# Antibody Fv design against a DeoR-like repressor sensor domain

The binder covers a surface of strands, helices and loops on the DeoR-like transcriptional repressor C-terminal sensor domain-containing protein from Stappia taiwanensis. In the starting Fv, heavy CDR2 lies on a hydrophobic patch, heavy CDR3 reaches the target's N-terminal segment, and the light chain meets aspartates and exposed backbone. All structures and binding outcomes here are computational estimates, and none has been measured.

Target: MHREPMTILTISLEIAQIFLAANSRHRLILPAGELRAEDRTITGAGTIEFLSQFTPSYFVTSVVVGAARGCLDFDLFEAEFKRAMIPLADQTILLMDATKFGKSGLIHVCDWSAIDVLVSDGVPSDIAAEFEHGHLLLADGNHAGGA

Starting design: VH: EVKLEESGGGLVQPGGSMKLSCAASGFSIDNIQMDWVRQSPEKGLEWVAEIFTLLGLQAIHYAESVKGRFTVSRDDSKSSVYLQMNSLRAEDTGIYYCSGNRFDYWGQGTLVTVSA VL: QVVLTQSPGIMSASPGEKVTITCSASSSVRRMYWFQQKPGTSPKLWIYSTSRLASGVPARFRGSGSGTSYSLTISRMEAEDAATYYCQQGKAAGRTFGGGTKLEIK

Predicted complex (target, then binder):
């Protein structure tokens, strides 16, 4: 039986487009749902049963707030979806810009220990300390590409 | 068909240098993790280095035993990863494997012998 | 650096016998990976994320554990399972392998 080495699940249309443009060999899976125009995120009711059909190599997502105690969101359904997907994937990759740290959120998604790779253009030192070398990918200050 | 092929191994004296190559075919090395792993009868499997590329960003990490002496690099145009080994020691002797996509793919290995 | 200690170093098992190989970590790790290697071949990823079987791995294999204590179990030994098995912790910088367990068929 042939193994699928690169399966990416994401709720972000922007993340999906980045991977489509960069690498045609990934299998990309987007859940069903309503697209929120502000951040191009698939939202709405997902089911754990639907999600259990997938065992992705990577779950690639963002959260609204990076706090000292972990990743937070404001949308209960989105938070529940992310919480369900984190244990199903081999690796969880979090893409966050620096502006999303240091704020308050309402709903705890996960501790930093559940994030395997953090990609950012700036991370507060206390949060960076949660990651060992090789698990934090920092854009240089002069490499100002948005996601 | 996914394939990794190491080359560049051979005999070298202590203190010498050597560069290993790993050519990848059947998959893109962009946005995945590539690793070097070596094996000797005395130590078994020993992880050497990783290079992980994601969205134009790169993370590189080395085993403590090789830090400062080995350098990993990549060339996307040739779908290749390299291991530059300097200040070689007898304990660096072993079969060097290139591994891809978080150890899903392995090459056949190339033998490096460091001996006077 | 996390040191992984495998036990036993060498063992034999008869066909049909249950086999358990252990891997002890010097400090807590989140996930454990297992590799199978037969003489003259490259290692193969066998179990990833502690308990998930890699593609093509027979269902008789099981991975389990948490914290500092992990194991690979074969419910019924078969001749093809004779190999050396290595554990590896994969999240922390400075990935490390255990010393290996050579499993022989008797």

Numbering is sequential along each chain. Binder residues are marked heavy or light, and all others belong to the target.

Variant 1. Light S49N + K91Y changes the starting design, where the serine hydrogen-bonds to D90 and the lysine to the I115 backbone. The predicted binding verdict is favorable, and this becomes the current lead. Light Y91 lies against Q91, D116 and H135 and bonds to the D116 backbone, while light N49 only grazes A89 and D90. Heavy Y105 also picks up H2. The broad tyrosine ring may explain the gain, though neither swap is isolated.

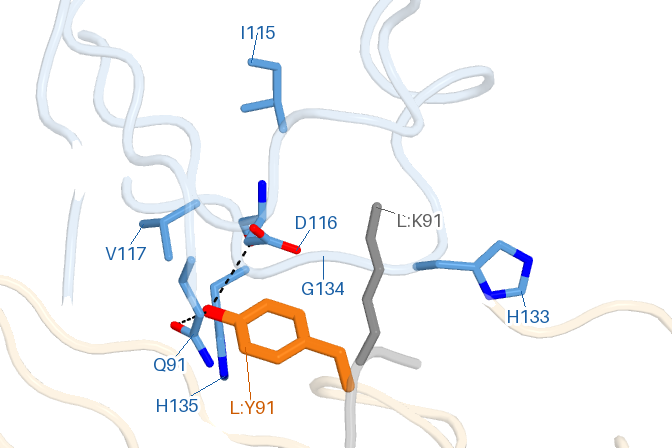
Light K91Y near target Q91, D116 and H135, with the old side chain gray, the new one orange and target residues blue. Each close-up shows one of several predicted models, with close polar atoms joined by dashes; the text follows the consensus of the predictions, so the two can differ.

Variant 2. Heavy N31D puts a charge on a side chain that rests against M6. It is expected to leave affinity about intact, and the current lead stays. The aspartate contacts and hydrogen-bonds to H26 instead, while light Y91 loses its packing against D116. This looks like an even trade of contacts.

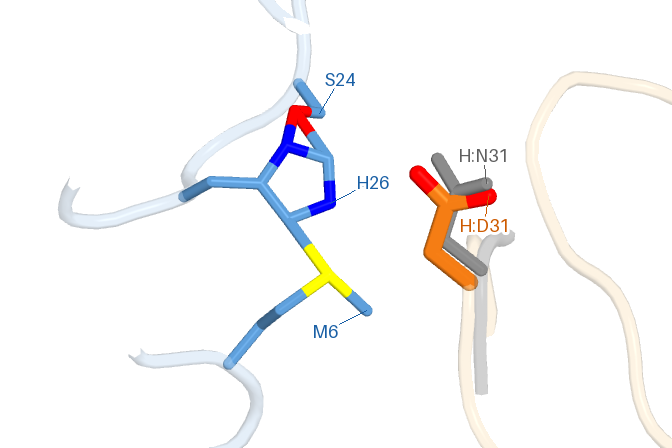
Heavy N31D with target M6, S24 and H26.

Variant 3. Heavy F27Q + E50Y replaces a phenylalanine without a lasting target contact and a glutamate that touches and hydrogen-bonds to H135. The binder ends up with far worse predicted binding than the current lead. It cannot be placed reliably, so the new contacts are unknown. Tyrosine may crowd H135, or losing the phenylalanine may unsettle heavy CDR1.

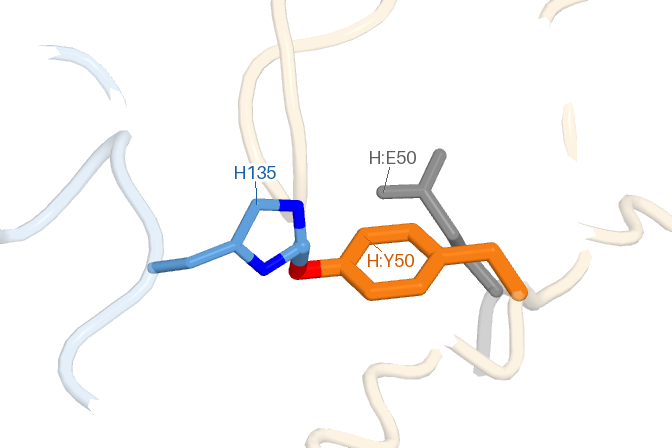
Heavy E50Y beside target H135.

Variant 4. Light Y91P removes the tyrosine that touches Q91, D116 and H135 and bonds to the D116 backbone. The computed verdict is neutral, and the current lead keeps tyrosine. Proline sits against H133, and light R30 loses its bond to the S113 backbone. The tyrosine's contacts appear replaceable, perhaps because the H133 contact compensates.

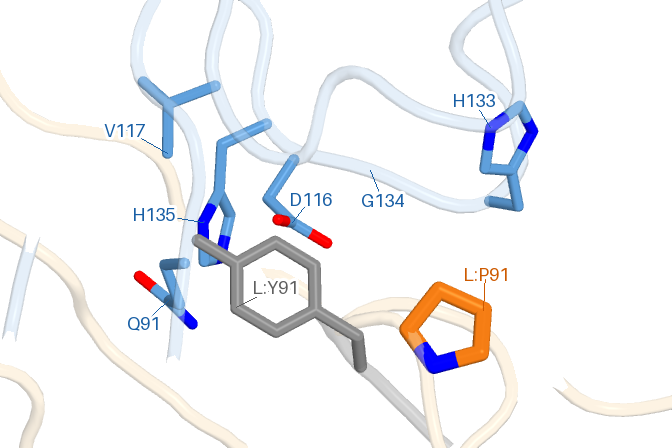
Light Y91P among target Q91, D116, H133 and H135.

Variant 5. Heavy Y105K + light Y48D replaces tyrosines lying against H2 and R3, respectively. The pair is expected to lower affinity sharply and is dropped. The lysine finds no stable partner. Light D48, a framework residue, forms a salt bridge with R3 but sits near D90, and heavy D104 loses its own bridge to R3. Repulsion from D90 and lost aromatic packing could both contribute.

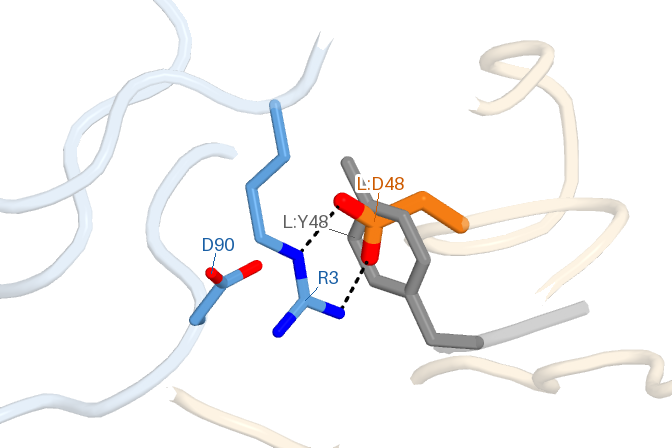
Light Y48D with target R3 and D90.

Variant 6. The swaps are heavy F52N + L57V + Q58V with light R31Q. Heavy F52 covers V117, H135 and L137, heavy L57 reaches L137 through A139 and A144, and heavy Q58 grazes L137. Light R31 bonds to the D90 backbone and pairs with D116. Modelled binding ends up far worse than the current lead's, with no dependable placement. Reduced hydrophobic cover and the lost charge are plausible causes.

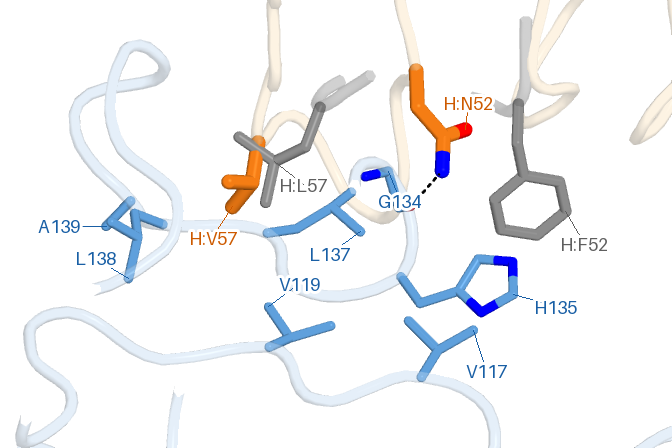
Heavy L57V + F52N near target V117, H135, L137 and A139.

Variant 7. Heavy N101T + R102L alters CDR3. The asparagine bonds to R3 and touches P5, while the arginine contacts R3 and Q91, bonds to S57 and forms a salt bridge with D90. The predicted verdict is strongly unfavorable, so the current lead stands. Threonine touches M6, and leucine retains only Q91. Leucine cannot replace arginine's polar bonds, which probably accounts for part of the loss.

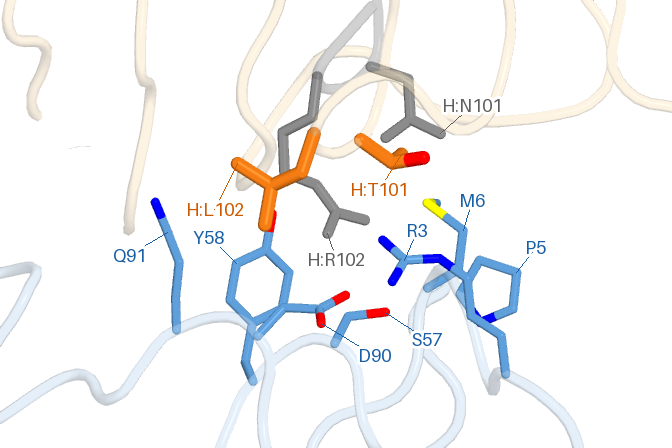
Heavy N101T + R102L with target R3, M6, S57, D90 and Q91.

Variant 8. Heavy A59L + D104S + Y105R comes with light R52L. Heavy A59 touches H135, heavy D104 bonds to H2 and pairs with R3, and heavy Y105 touches H2. Light R52 meets T55 and the L88 backbone. The set is expected to lower affinity greatly and is dropped. No trustworthy complex emerges. Trading an acid for a nearby base may repel R3, and leucine may crowd H135.

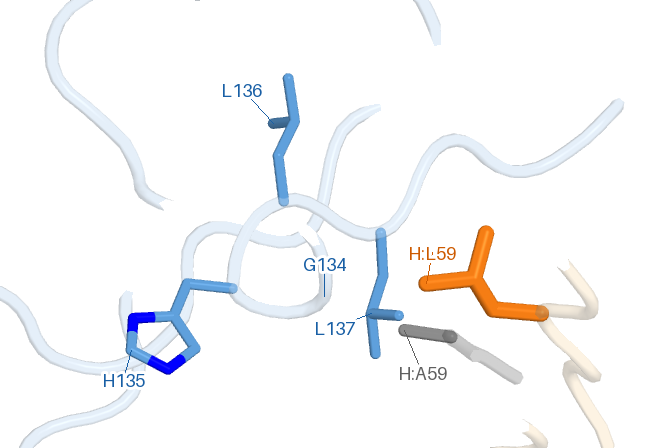
Heavy A59L beside target G134 through L137.

Variant 9. Heavy L57E + Y105I replaces the leucine on L137 through A139 and A144, and the tyrosine on H2. The binder ends up far behind the current lead in predicted binding. Its position on the target is uncertain. Placing a carboxylate against nonpolar side chains is a likely cost, although the isoleucine may contribute.

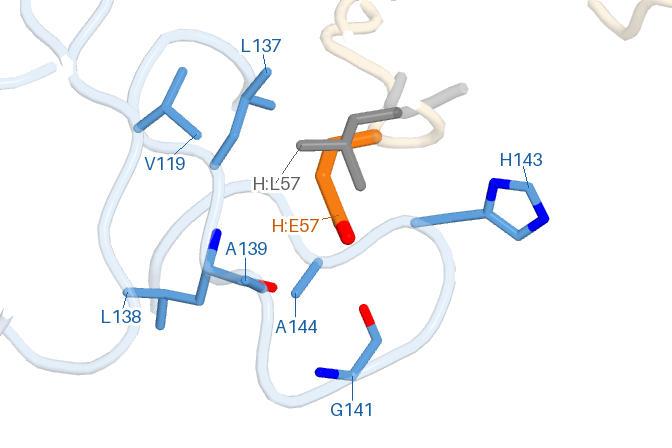
Heavy L57E near target L137, L138, A139 and A144.

Variant 10. Heavy N31D + F52L + D104W is combined with light R31K. Beforehand, heavy N31 touches M6, heavy F52 covers V117, H135 and L137, heavy D104 engages H2 and R3, and light R31 meets the D90 backbone and D116. The computed verdict is favorable, and all four swaps enter the current lead. Heavy D31 bonds through its backbone to H26, heavy L52 keeps V117 and H135, and heavy W104 lies on P5. Light K31 bonds to the A89 and D90 backbone, and light N49 to that of P87. Heavy R102 gains Y58 and no longer sits near the like charge of R3. That relief and the new backbone bonds may outweigh the lost salt bridges to R3 and D116.

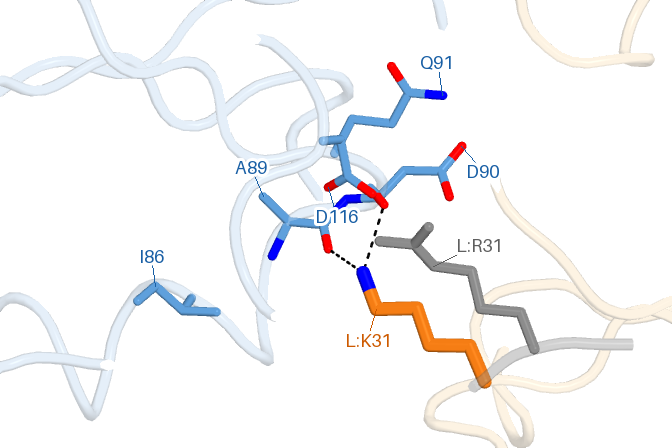
Light R31K with target A89, D90 and D116.

Variant 11. The swaps are heavy L52F + L54F with light R30N + K31N. Heavy L52 touches V117 and H135, and heavy L54 touches F19, I93 and L137. Light R30 rests on A114, and light K31 bonds to the A89 and D90 backbone. Affinity is expected to fall steeply, leaving the current lead in place. No bound arrangement is convincing. Since earlier leads accommodate heavy F52, suspicion falls more on the lost light-chain charges or the combined bulk of the rings.

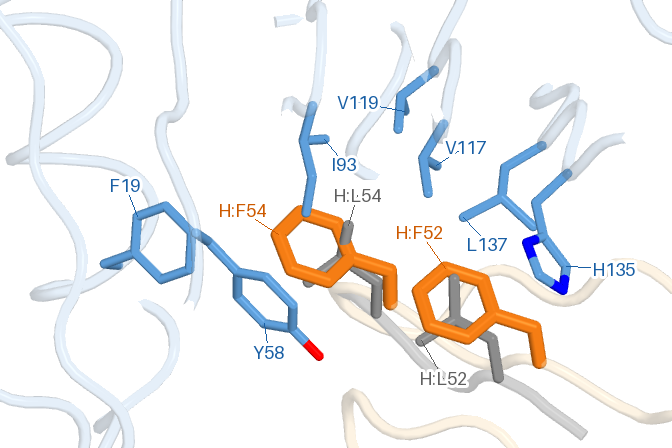
Heavy L52F + L54F among target F19, I93, V117 and L137.

Variant 12. Heavy E50H + A59R with light Y33S + N49W changes two heavy residues on H135, a tyrosine bonded to D90 and an asparagine bonded to the P87 and A89 backbone. Modelled binding ends up much worse than the current lead's. Both heavy positions leave H135, as does heavy L52, and heavy H61 loses its bond to it. Light S33 has no lasting contact, while light W49 lies against P87 and D90. The new packing apparently cannot repay the lost hydrogen bonds.

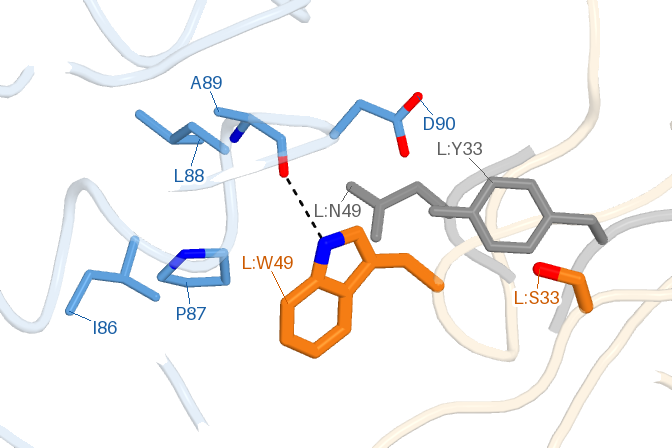
Light Y33S + N49W along target I86 through D90.

Variant 13. Heavy L52Q + R102H comes with light R52T + A92S. Heavy L52 covers V117 and H135, while heavy R102 bonds to P5, S57 and Y58 and pairs with D90. Light R52 touches T55, and light A92 lies along H133 through H135. The predicted verdict is strongly unfavorable, and the set is dropped. The complex is too uncertain to read. Histidine probably lacks the reach and charge for D90, and glutamine may suit V117 poorly.

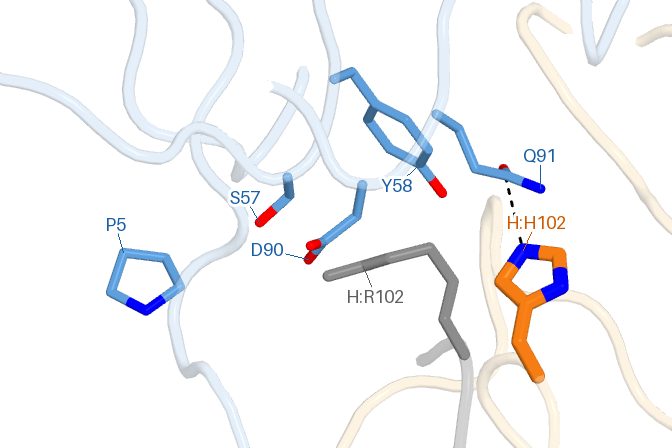
Heavy R102H with target P5, S57, Y58, D90 and Q91.

Variant 14. Heavy Q58H changes a residue that only brushes L137. It is expected to lower affinity and is not kept. Histidine brushes L137 just as lightly, so the local contacts do not explain the result. Heavy Q33 loses its hydrogen bond to Q91, suggesting an indirect effect.

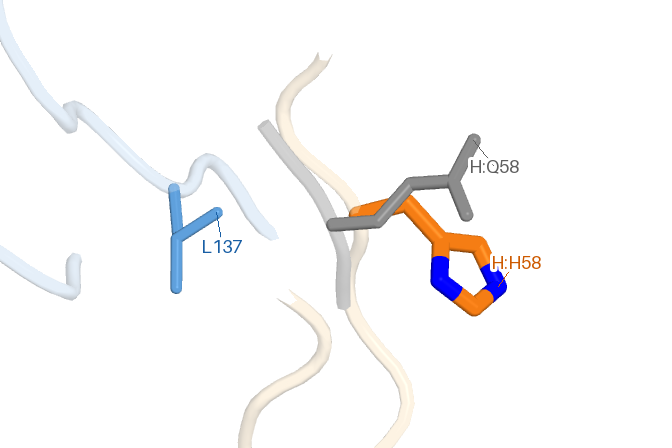
Heavy Q58H beside target L137.

Variant 15. Heavy L52Y + L54F + N101D + R102S replaces the leucines covering F19, I93, V117, H135 and L137, an asparagine grazing P5, M6 and Y58, and the arginine paired with D90. The binder ends up with worse predicted binding than the current lead, and it shifts on the target. The rings extend their hydrophobic contacts and heavy D101 pairs with R3 and R25, but heavy S102 merely grazes R3 and heavy Q33 releases Q91. Losing the arginine's network may outweigh the gains.

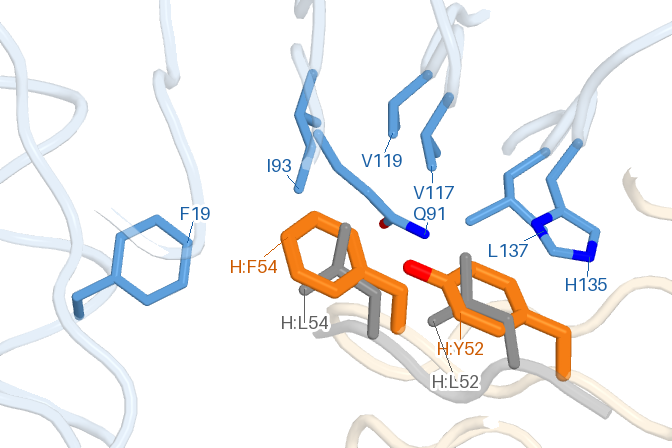
Heavy L52Y + L54F near target F19, I93, V119, H135 and L137.

Variant 16. Light R30Y + N49S + Y91K + A92G replaces, in order, residues contacting A114, the P87 and A89 backbone, H133, and H133 through H135. The computed verdict is unfavorable, so the current lead stays. Light Y30 adds I86 and light S49 bonds to D90, but light K91 hardly reaches H133. Light G92 keeps the backbone bond to H133 while losing G134 and H135. Thinner packing on this loop is one plausible cause.

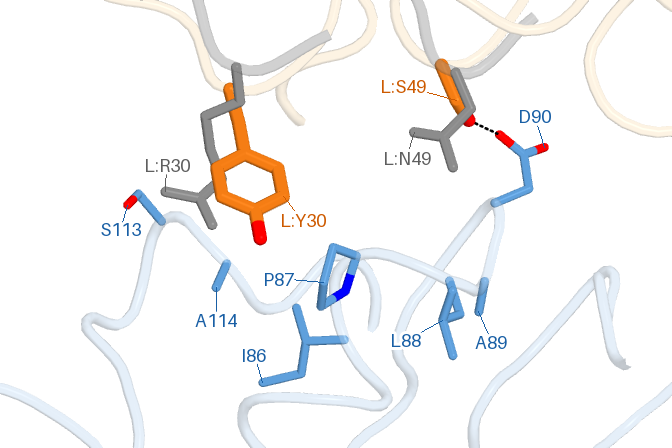
Light R30Y + N49S with target I86, P87, D90 and A114.

Variant 17. Light Y91P is made in a lead whose tyrosine now touches only H133. The swap is expected to raise affinity and joins the current lead. Proline keeps that contact, and light A93 gains both packing and a backbone-to-backbone hydrogen bond with H133. Proline may hold light CDR3 in a shape that fits this loop. The same swap is neutral in variant 4, possibly because there the tyrosine has other contacts to give up.

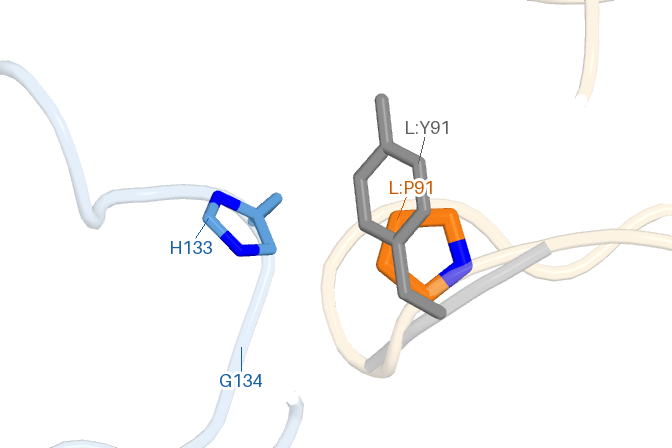
Light Y91P beside target H133 and G134.

The best design overall is variant 17, with far better predicted binding than the start and a confidently modelled interface. It carries heavy N31D + F52L + D104W and light R31K + S49N + K91P.

Final design: VH: EVKLEESGGGLVQPGGSMKLSCAASGFSIDDIQMDWVRQSPEKGLEWVAEILTLLGLQAIHYAESVKGRFTVSRDDSKSSVYLQMNSLRAEDTGIYYCSGNRFWYWGQGTLVTVSA VL: QVVLTQSPGIMSASPGEKVTITCSASSSVRKMYWFQQKPGTSPKLWIYNTSRLASGVPARFRGSGSGTSYSLTISRMEAEDAATYYCQQGPAAGRTFGGGTKLEIK

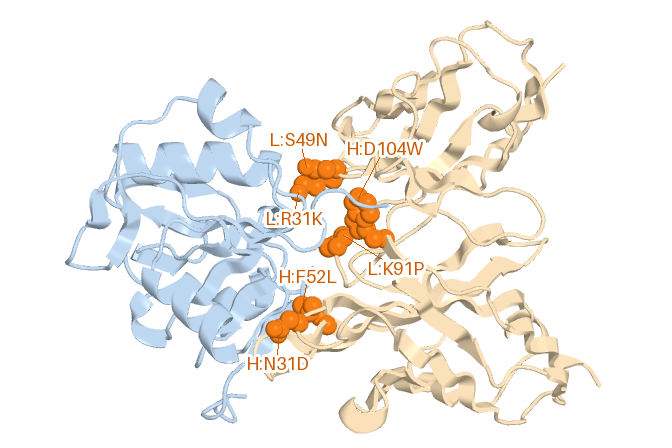
The whole final complex, with the target pale blue, the binder pale orange and side chains that differ from the start as orange spheres.

The predictions favor nonpolar side chains on the patch formed by I18, F19, I93, V117 and L137, supplied here by heavy L52, L54, L55 and L57. Beside it, they favor hydrogen-bonding partners for H135, G134 and Q91, namely heavy E50, H61 and Q33. Around D90, the preferred arrangement has a long cation at heavy R102, a hydroxyl at light Y33, and light K31 and N49 bonding to the nearby backbone. The H133 loop is best matched by compact light P91, A92 and A93, which allow close packing and backbone pairing.

The predictions disfavor variants that put polar residues at heavy 52 or 57, enlarge heavy 50 or 59, remove heavy R102, or bring an acid near D90. These warnings come from combined swaps, so each position's share is uncertain. Even a peripheral swap such as heavy Q58H can cost predicted affinity, while a neutral one can be worth retrying once the surrounding interface has changed.